A minibinder against a DinB-like domain-containing protein, substitution by substitution

Target, a DinB-like domain-containing protein from the Terrabacteria group (possibly one domain of it): MSSAQEMLSRFGDADRCLRHLERSRQELLQLVEGLTDGVLLGRPGPEVWSPAEVLEHLALVEESAGKIIRRLRKVALGEAEPFPPPPPGRTRPDGRFLAPPPMEPKGGLTRAQLLERLEAVRQRLLLEVAESGERLPRPPTYAHPFFGELTALGWLQTLAYHERHHLQQLRQRLSRLAP
Starting minibinder, 69 residues: SEEEEDEELLRFLLELAGPENPEIARFFFELFKRNGIPKKEAQELFKNFWEQVKKGNPEAFLFALYFFQ

Predicted structure:
Amino acid sequence: MSSAQEMLSRFGDADRCLRHLERSRQELLQLVEGLTDGVLLGRPGPEVWSPAEVLEHLALVEESAGKIIRRLRKVALGEAEPFPPPPPGRTRPDGRFLAPPPMEPKGGLTRAQLLERLEAVRQRLLLEVAESGERLPRPPTYAHPFFGELTALGWLQTLAYHERHHLQQLRQRLSRLAP
Amino acid sequence: SEEEEDEELLRFLLELAGPENPEIARFFFELFKRNGIPKKEAQELFKNFWEQVKKGNPEAFLFALYFFQ
Repeated sequence: MSSAQEMLSRFGDADRCLRHLERSRQELLQLVEGLTDGVLLGRPGPEVWSPAEVLEHLALVEESAGKIIRRLRKVALGEAEPFPPPPPGRTRPDGRFLAPPPMEPKGGLTRAQLLERLEAVRQRLLLEVAESGERLPRPPTYAHPFFGELTALGWLQTLAYHERHHLQQLRQRLSRLAP
Repeated sequence: SEEEEDEELLRFLLELAGPENPEIARFFFELFKRNGIPKKEAQELFKNFWEQVKKGNPEAFLFALYFFQ
């Protein structure tokens, strides 16, 4: 098992992975509840996301992975076509790609809007995990840029990893602000 | 030592990315270091990422830029 697969496999099956997500969400919400709006919305530095921007980013990533899980279920059932291959020739000579990802936060959301979005994407994810059921660990797969080809369960595991990662990142950044 | 681990990781990334792509290797070195990703995990993540780049996956660069940010 590769190091990357070990980073994901520790989150276990669907039930364990959802418990990890519930715990990280509870810790995240408690952390955010303790922040003033000034700290929540303020960037610590010009290239460092504010806590609010991190929250928006988490919602965007969870929404994207949830759509992938949904499509993997539909492909398995013959209700959708397999994922299309990426278009050819979209790289620069230095290897950079031209299309931006949907993962960059736009900013400008209030505390209430962020919390509402986080709840909404989580409810959609939970529904999709329930609908996929026993198929979660089964083919088909879709490639994650860092983790390679993943089943729907693998994609769910990336969300558990990703939310825990940003929670720890936020704690570290916020600890540098508190005397 | 941490300095020895950092040097080993940067060398790995430079070797994998090739002589044409040293800035990509250095960017990911700083990204992984800034985010506390251990050497072994960073090597595997970059290897998978680079394979997607070579396959012509246009989303891989942009996703990777933001995944750990």

Structures and binding changes alike came from computational models, not from laboratory measurements, and whether any of these designs really binds is unknown.

The binder was modelled against a site centered on the target's F146, a loop residue flanked by P145 and the strand residues H144 and F147. Around it lay the start of the target chain (S2, S3, A4 and M7), a helix carrying Y161, H162, H165, H166 and Q169, and a region formed by W49, H57 and the loop from A99 to E104. The binder met this surface with its helices 2, 3 and 4. From helix 2, F28 and F32 lay against F146. Helix 3 placed E44 beside S2, S3 and A4, and L45 against A4, M7, F146 and F147. Helix 4 and the tail after it supplied F63, A64, Y66, F67, F68 and Q69. In every substitution below, the numbered residue belongs to the binder.

Round 1. The substitutions were E44K, F49L and E59M. On helix 3, E44 touched the target's S2, S3 and A4, while F49 packed against F146 and shared a backbone-to-backbone hydrogen bond with P145. E59, on helix 4, had no steady contact. The trio was predicted to diminish binding, so the starting design remained the incumbent. The model gave no reliable placement for the new side chains. Reversing the charge at 44 may have contributed, but the three effects cannot be separated.

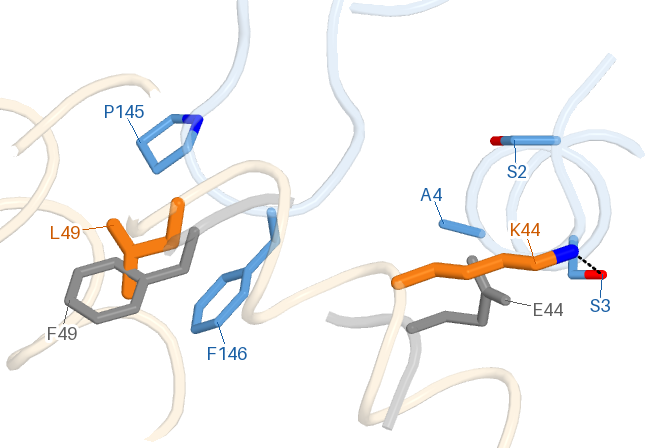
Close-up of E44K and F49L near the target's S2, S3, A4, P145 and F146, with old side chains in gray, new ones in orange and target residues in blue. The close-ups each come from a single predicted structure, whose polar contacts are dashed; some don't hold up in repeat predictions, and the text doesn't count them.

Round 2. Next came E41Q, F49Q and A64P. E41 packed against the target's M7, F49 held the F146 and P145 contacts just described, and A64, on helix 4, sat against F146. Together these substitutions were expected to reduce affinity, and the incumbent stayed. Where the new residues would settle was uncertain. Proline tends to disrupt helices and glutamine is more polar than phenylalanine, so either could have hurt.

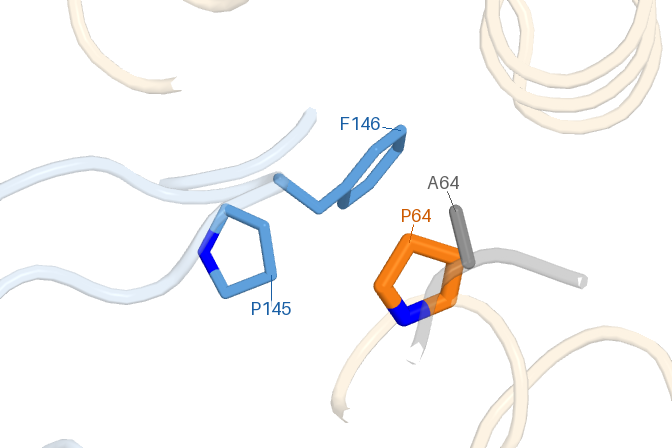
Close-up of A64P beside the target's P145 and F146.

Round 3. E41L and A64V were tried on the same incumbent. E41 again began against the target's M7 and A64 against F146. The pair was expected to hurt, and neither substitution was kept. The modelled contacts were too uncertain to interpret. Valine is larger than alanine, so crowding near F146 is one possible explanation, though E41L may share the blame.

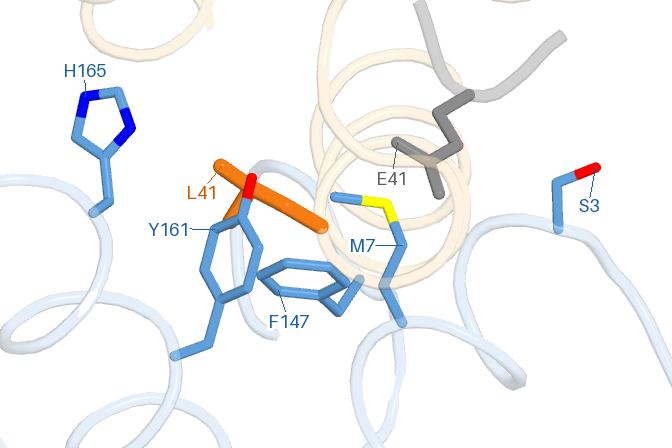
Close-up of E41L, laid onto the earlier design's pose, with the target's S3, M7, F147, Y161 and H165.

Round 4. N48R stood alone. On helix 3, the side chain of N48 hydrogen-bonded to the backbone of the target's F146 and also packed against that residue. The substitution was predicted to be damaging, and asparagine was retained. No dependable contacts could be assigned to the arginine. Its greater size and positive charge probably suited this spot poorly.

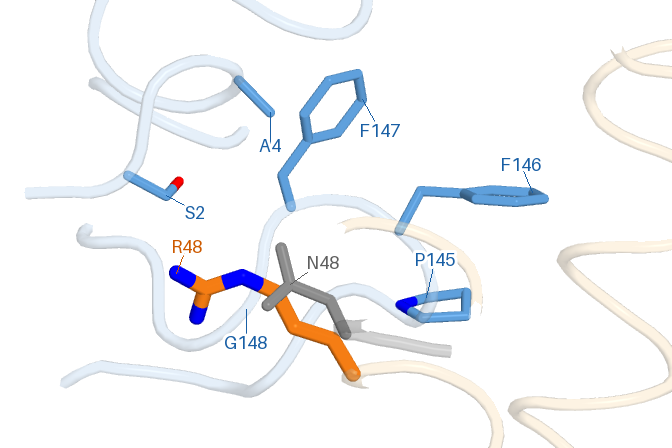
Close-up of N48R with the target's S2, A4, P145, F146, F147 and G148.

Round 5. L45M was also a single substitution. L45, on helix 3, packed against the target's A4, M7, F146 and F147. The change was predicted to boost binding, and the design carrying M45 became the incumbent. Methionine kept M7, F146 and F147 but no longer touched A4. It is nonpolar, as leucine is, which fits the greasy surroundings, but the contacts alone do not explain the gain.

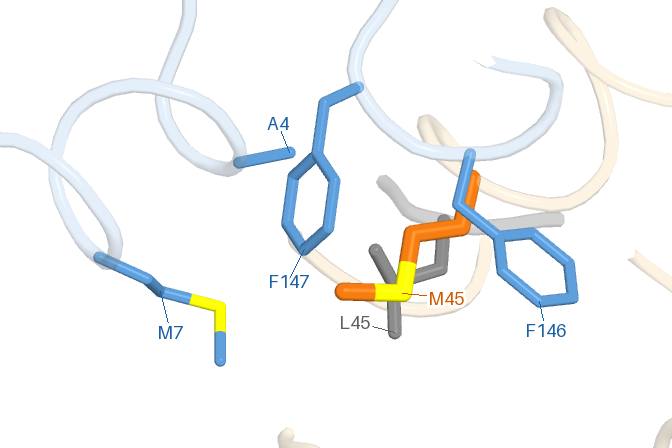
Close-up of L45M with the target's A4, M7, F146 and F147.

Round 6. E44Q and Y66K were added to the new incumbent. E44 now hydrogen-bonded to S2 and S3 and to the backbone of S3 and A4. On helix 4, Y66 packed against W49, P101, M103 and E104, hydrogen-bonded to E104 through its side chain, and reached H57 through its own backbone. The pair was expected to reduce affinity and was dropped. The new contacts could not be assigned with confidence. Losing the negative charge at 44 or the aromatic ring at 66 might account for the result.

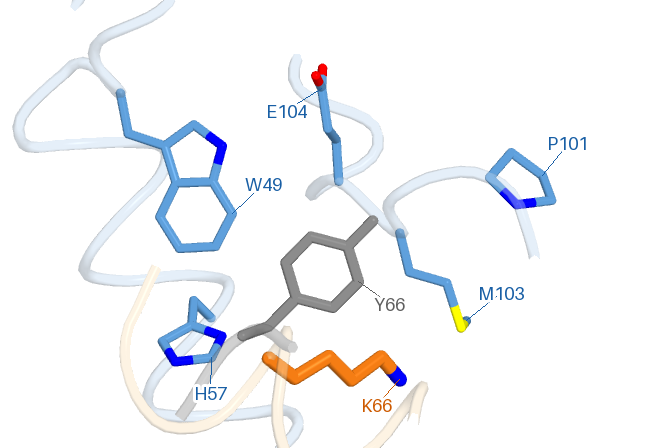
Close-up of Y66K with the target's W49, H57, P101, M103 and E104.

Round 7. The substitutions were E44H, M45I and E59Q. E44 still held its hydrogen bonds at the start of the target chain, M45 packed against M7, F146 and F147, and E59 had no steady contact. This combination was predicted to be severely damaging, leaving the incumbent in place. The model could not place the replacements reliably. Histidine lacks glutamate's negative charge, a plausible part of the loss, but no single substitution can be held responsible.

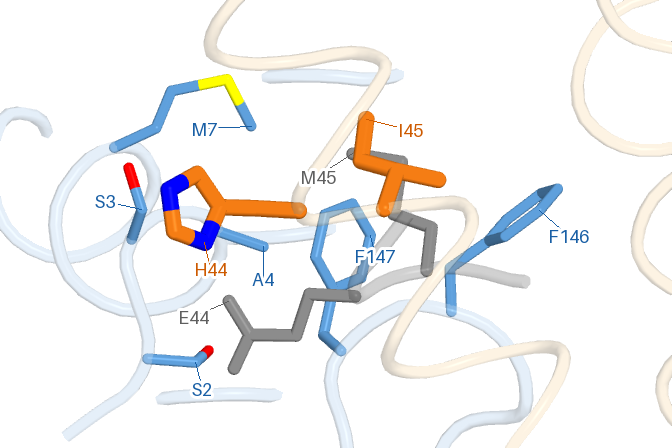
Close-up of M45I and E44H with the target's S2, S3, A4, M7, F146 and F147.

Round 8. P58R and L62E both fell on helix 4. P58 made only slight contact with the target's P87, and L62 only grazed A99 and P101. Together they were predicted to be advantageous, so both were carried forward. R58 still made only marginal contact with P87, while E62 packed against P101. These modest changes do not clearly explain the gain or show which substitution mattered.

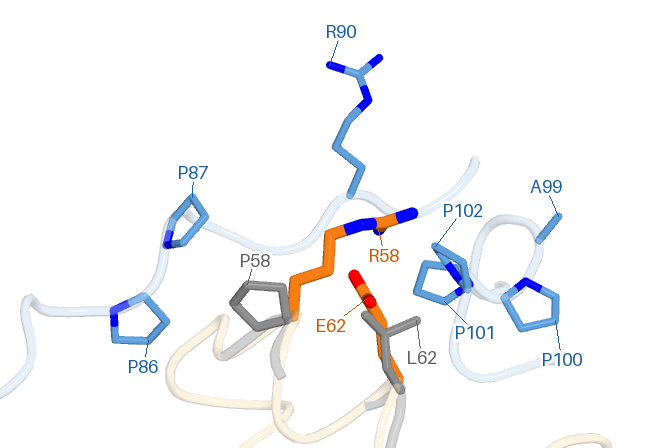
Close-up of P58R and L62E with the target's P86, P87, R90, A99, P100, P101 and P102.

Round 9. A64H and F68H were tested together. A64 lay against F146. F68, in the tail, packed against F146, Y161 and H165, and its backbone hydrogen-bonded to Q169. The pair was predicted to diminish binding greatly, and the incumbent was unchanged. No trustworthy contacts emerged for either histidine. Histidine is bulkier than alanine and more polar than phenylalanine, so both positions could have suffered.

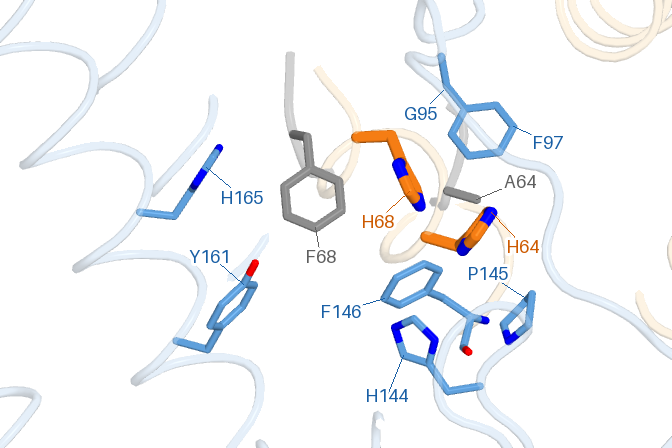
Close-up of F68H and A64H with the target's G95, F97, H144, P145, F146, Y161 and H165.

Round 10. F49Y was paired with E62R. F49 packed against F146 and shared its backbone hydrogen bond with P145, while E62 packed against P101. The outcome was expected to hurt, and the incumbent kept F49 and E62. Y49 preserved both of the old contacts, and R62 moved to M103. The contacts therefore offer no clear reason for the loss.

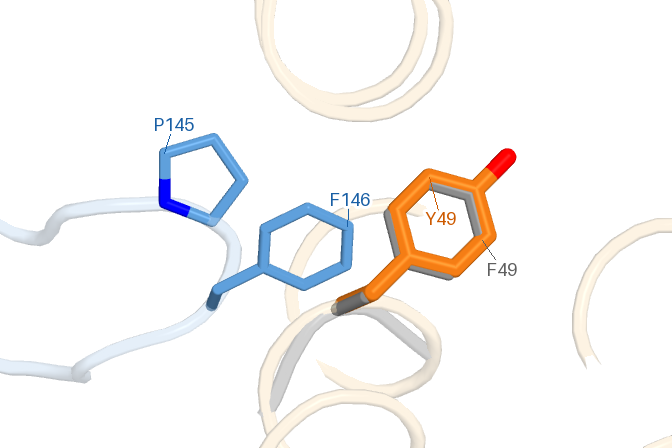
Close-up of F49Y with the target's P145 and F146.

Round 11. R58L and E62D returned to two positions changed earlier. R58 lay at the margin near P87, and E62 packed against P101. The pair was predicted to be tolerated, with essentially no change in binding, so the incumbent was not replaced. L58 skimmed R90 and T91, and D62 packed against P102. Weak contact at 58 and the retained negative charge at 62 are consistent with the small effect.

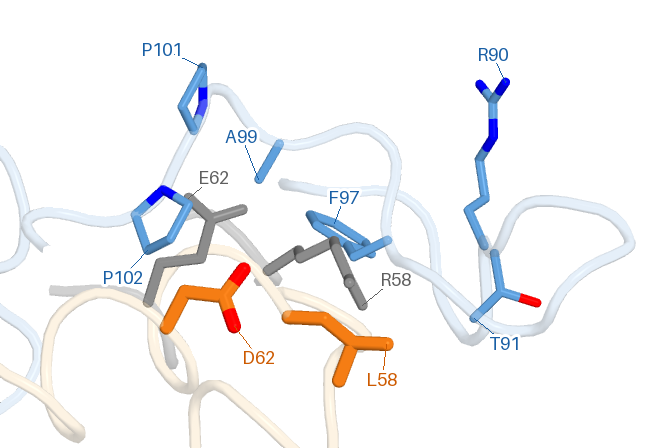
Close-up of R58L and E62D with the target's R90, T91, F97, A99, P101 and P102.

Round 12. Y66I was tried by itself. Y66 packed against W49, M103 and E104, hydrogen-bonded to E104, and used its backbone to reach H57. This one substitution was expected to reduce affinity sharply and was rejected. I66 still packed against W49 and M103, and also H57, but both hydrogen bonds were gone. Isoleucine's side chain cannot form hydrogen bonds, which probably explains part of the loss.

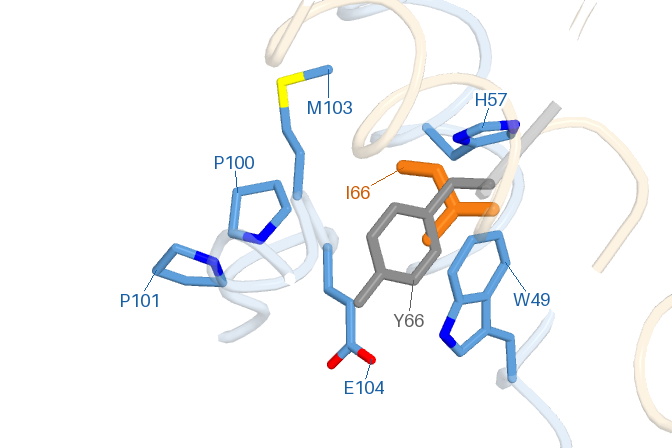
Close-up of Y66I with the target's W49, H57, P100, P101, M103 and E104.

Round 13. E59G and F67W were introduced together. E59 only brushed Y142. F67 packed against H144, F146, F147, Y161 and H162, with backbone hydrogen bonds to H162 and H166. The pair was expected to help, and it entered the incumbent. W67 kept those contacts, added packing on V61 and gained a backbone hydrogen bond to H57; G59 merely skimmed R90. Tryptophan's larger aromatic surface may have helped, although E59G was not tested separately.

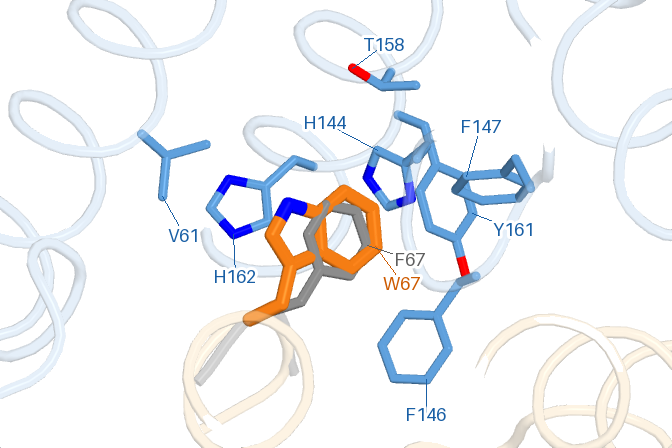
Close-up of F67W with the target's V61, H144, F146, F147, T158, Y161 and H162.

Round 14. E44D and Q52M changed two helix 3 positions. E44 packed against S2 and A4, and Q52 had slight contact with P86 and A143. Together they were predicted to boost binding, so both joined the incumbent. D44 packed against S2 and S3 and hydrogen-bonded to the backbone of S3 and A4, while M52 packed against A143 and P145. Keeping a negative charge at 44 and adding a nonpolar side chain at 52 may both have been favorable.

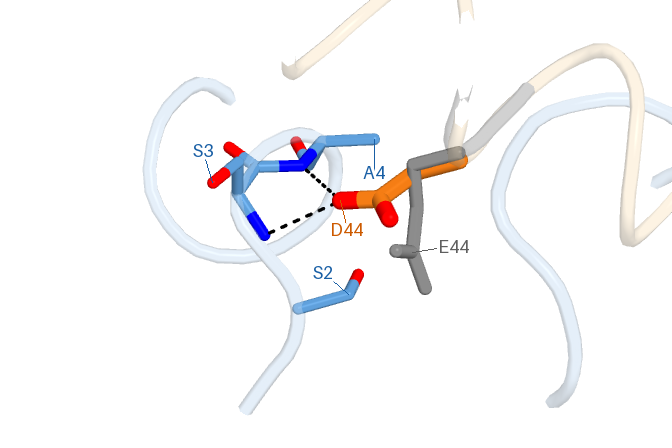
Close-up of E44D with the target's S2, S3 and A4.

Round 15. G56R and F68M followed. G56, in a loop, had no steady target contact, while F68 packed against F146, Y161 and H165 and hydrogen-bonded to Q169 through its backbone. The pair was predicted to be damaging, and the incumbent stood. R56 also lacked steady contact. M68 kept everything except the packing on Y161, perhaps because methionine has no aromatic ring.

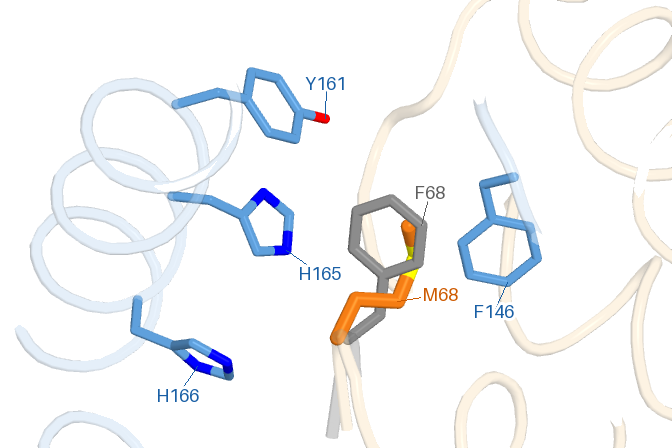
Close-up of F68M with the target's F146, Y161, H165 and H166.

Round 16. E62L, Y66N and W67Y all lay on helix 4. E62 had no steady contact in this incumbent. Y66 held W49, M103, E104 and H57 as before, and W67 covered V61, H144, F146, F147, Y161 and H162, with backbone hydrogen bonds to H162 and H166. The trio was expected to enhance affinity and became the new incumbent. L62 packed against P102. N66 kept W49, E104 and the backbone bond to H57, and its side chain hydrogen-bonded to the backbone of P102. Y67 lost V61 and Y161 but regained the backbone bond to H57. Asparagine's ability to hydrogen-bond may have offset the smaller side chain, though credit cannot be divided.

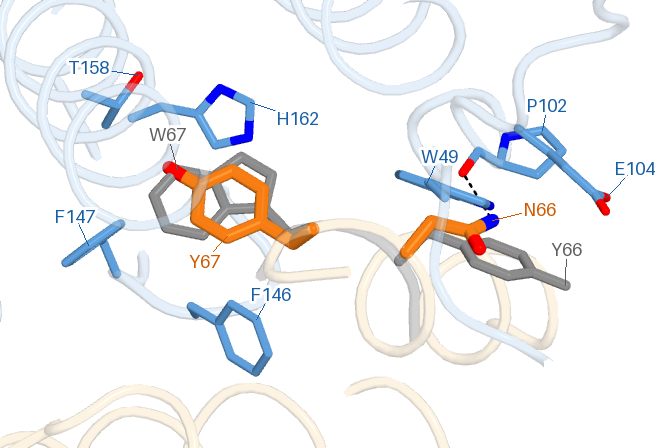
Close-up of W67Y and Y66N with the target's W49, P102, E104, F146, F147, T158 and H162.

Round 17. D44R and M45K were tried on that design. D44 packed against S2 and S3 and hydrogen-bonded to the backbone of S3 and A4; M45 packed against F146 and F147. The pair was predicted to diminish binding by a wide margin, and the incumbent survived. Neither new side chain had a dependable modelled position. Replacing a negative charge and a nonpolar side chain with two positive charges was probably unfavorable.

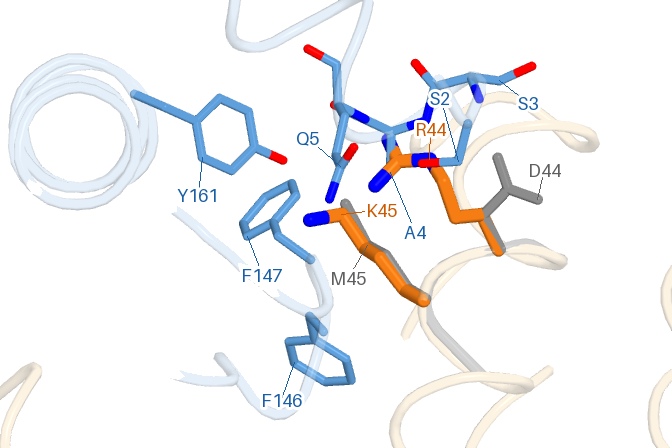
Close-up of M45K and D44R, laid onto the earlier design's pose, with the target's S2, S3, A4, Q5, F146, F147 and Y161.

The best design overall was the one from round 16, with a large predicted gain in binding over the start. It carried E44D, L45M, Q52M, P58R, E59G, Y66N and F67Y; position 62 had returned to its original leucine.

Final design: SEEEEDEELLRFLLELAGPENPEIARFFFELFKRNGIPKKEAQDMFKNFWEMVKKGNRGAFLFALNYFQ

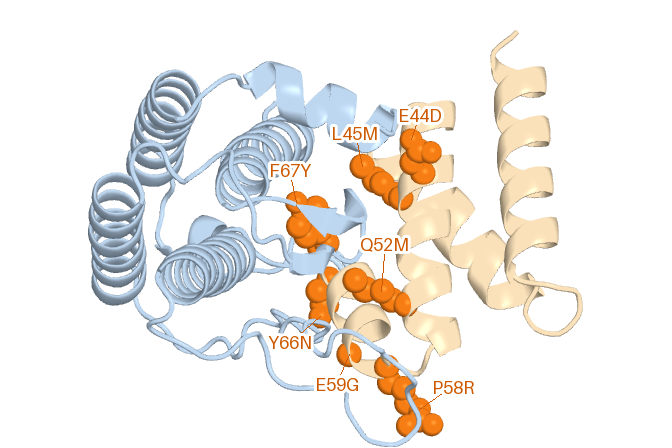
The whole final complex, with the target in pale blue, the binder in pale orange and the side chains that differ from the start shown as orange spheres.

What this target wants from a binder, as far as the predictions go, is a largely nonpolar surface around F146, with hydrogen bonds at its edges. F28, F32 and F49 packed against F146 in the final model, and F63 covered M103, H144 and P145. The helix 2 residues and F63 were never varied, so their importance is inferred from contacts alone. At 49, leucine, glutamine and tyrosine appeared only in losing combinations, which favors keeping phenylalanine without proving it essential.

At 45, the predictions favor a flexible nonpolar side chain: methionine improved on leucine by itself, while isoleucine and lysine appeared in heavily losing groups. At 44, they favor a short acidic residue facing the start of the target chain. Aspartate arrived in a winning pair, whereas lysine, glutamine, histidine and arginine all came in losing sets. N48 should be kept, since arginine alone was predicted to be damaging. A64 is best left small; proline, valine and histidine all accompanied losses. Methionine at 52 looks promising, but it was tested only alongside E44D.

Near W49, H57 and the P102 to E104 stretch, position 66 appears to need a side chain that can hydrogen-bond while the backbone contact with H57 is kept. Asparagine came with a gain, isoleucine alone was strongly unfavorable, and lysine shows that polarity by itself may not be enough. Position 67 favors a broad aromatic residue, with tryptophan and then tyrosine each arriving in winning groups. F68 should probably stay, because histidine and methionine both came with losses. Positions 58 and 62 seem more permissive, and their best residues remain unsettled. Above all, the predictions advise against positive charge near the start of the target chain and against giving up hydrogen bonds at 66 for grease alone.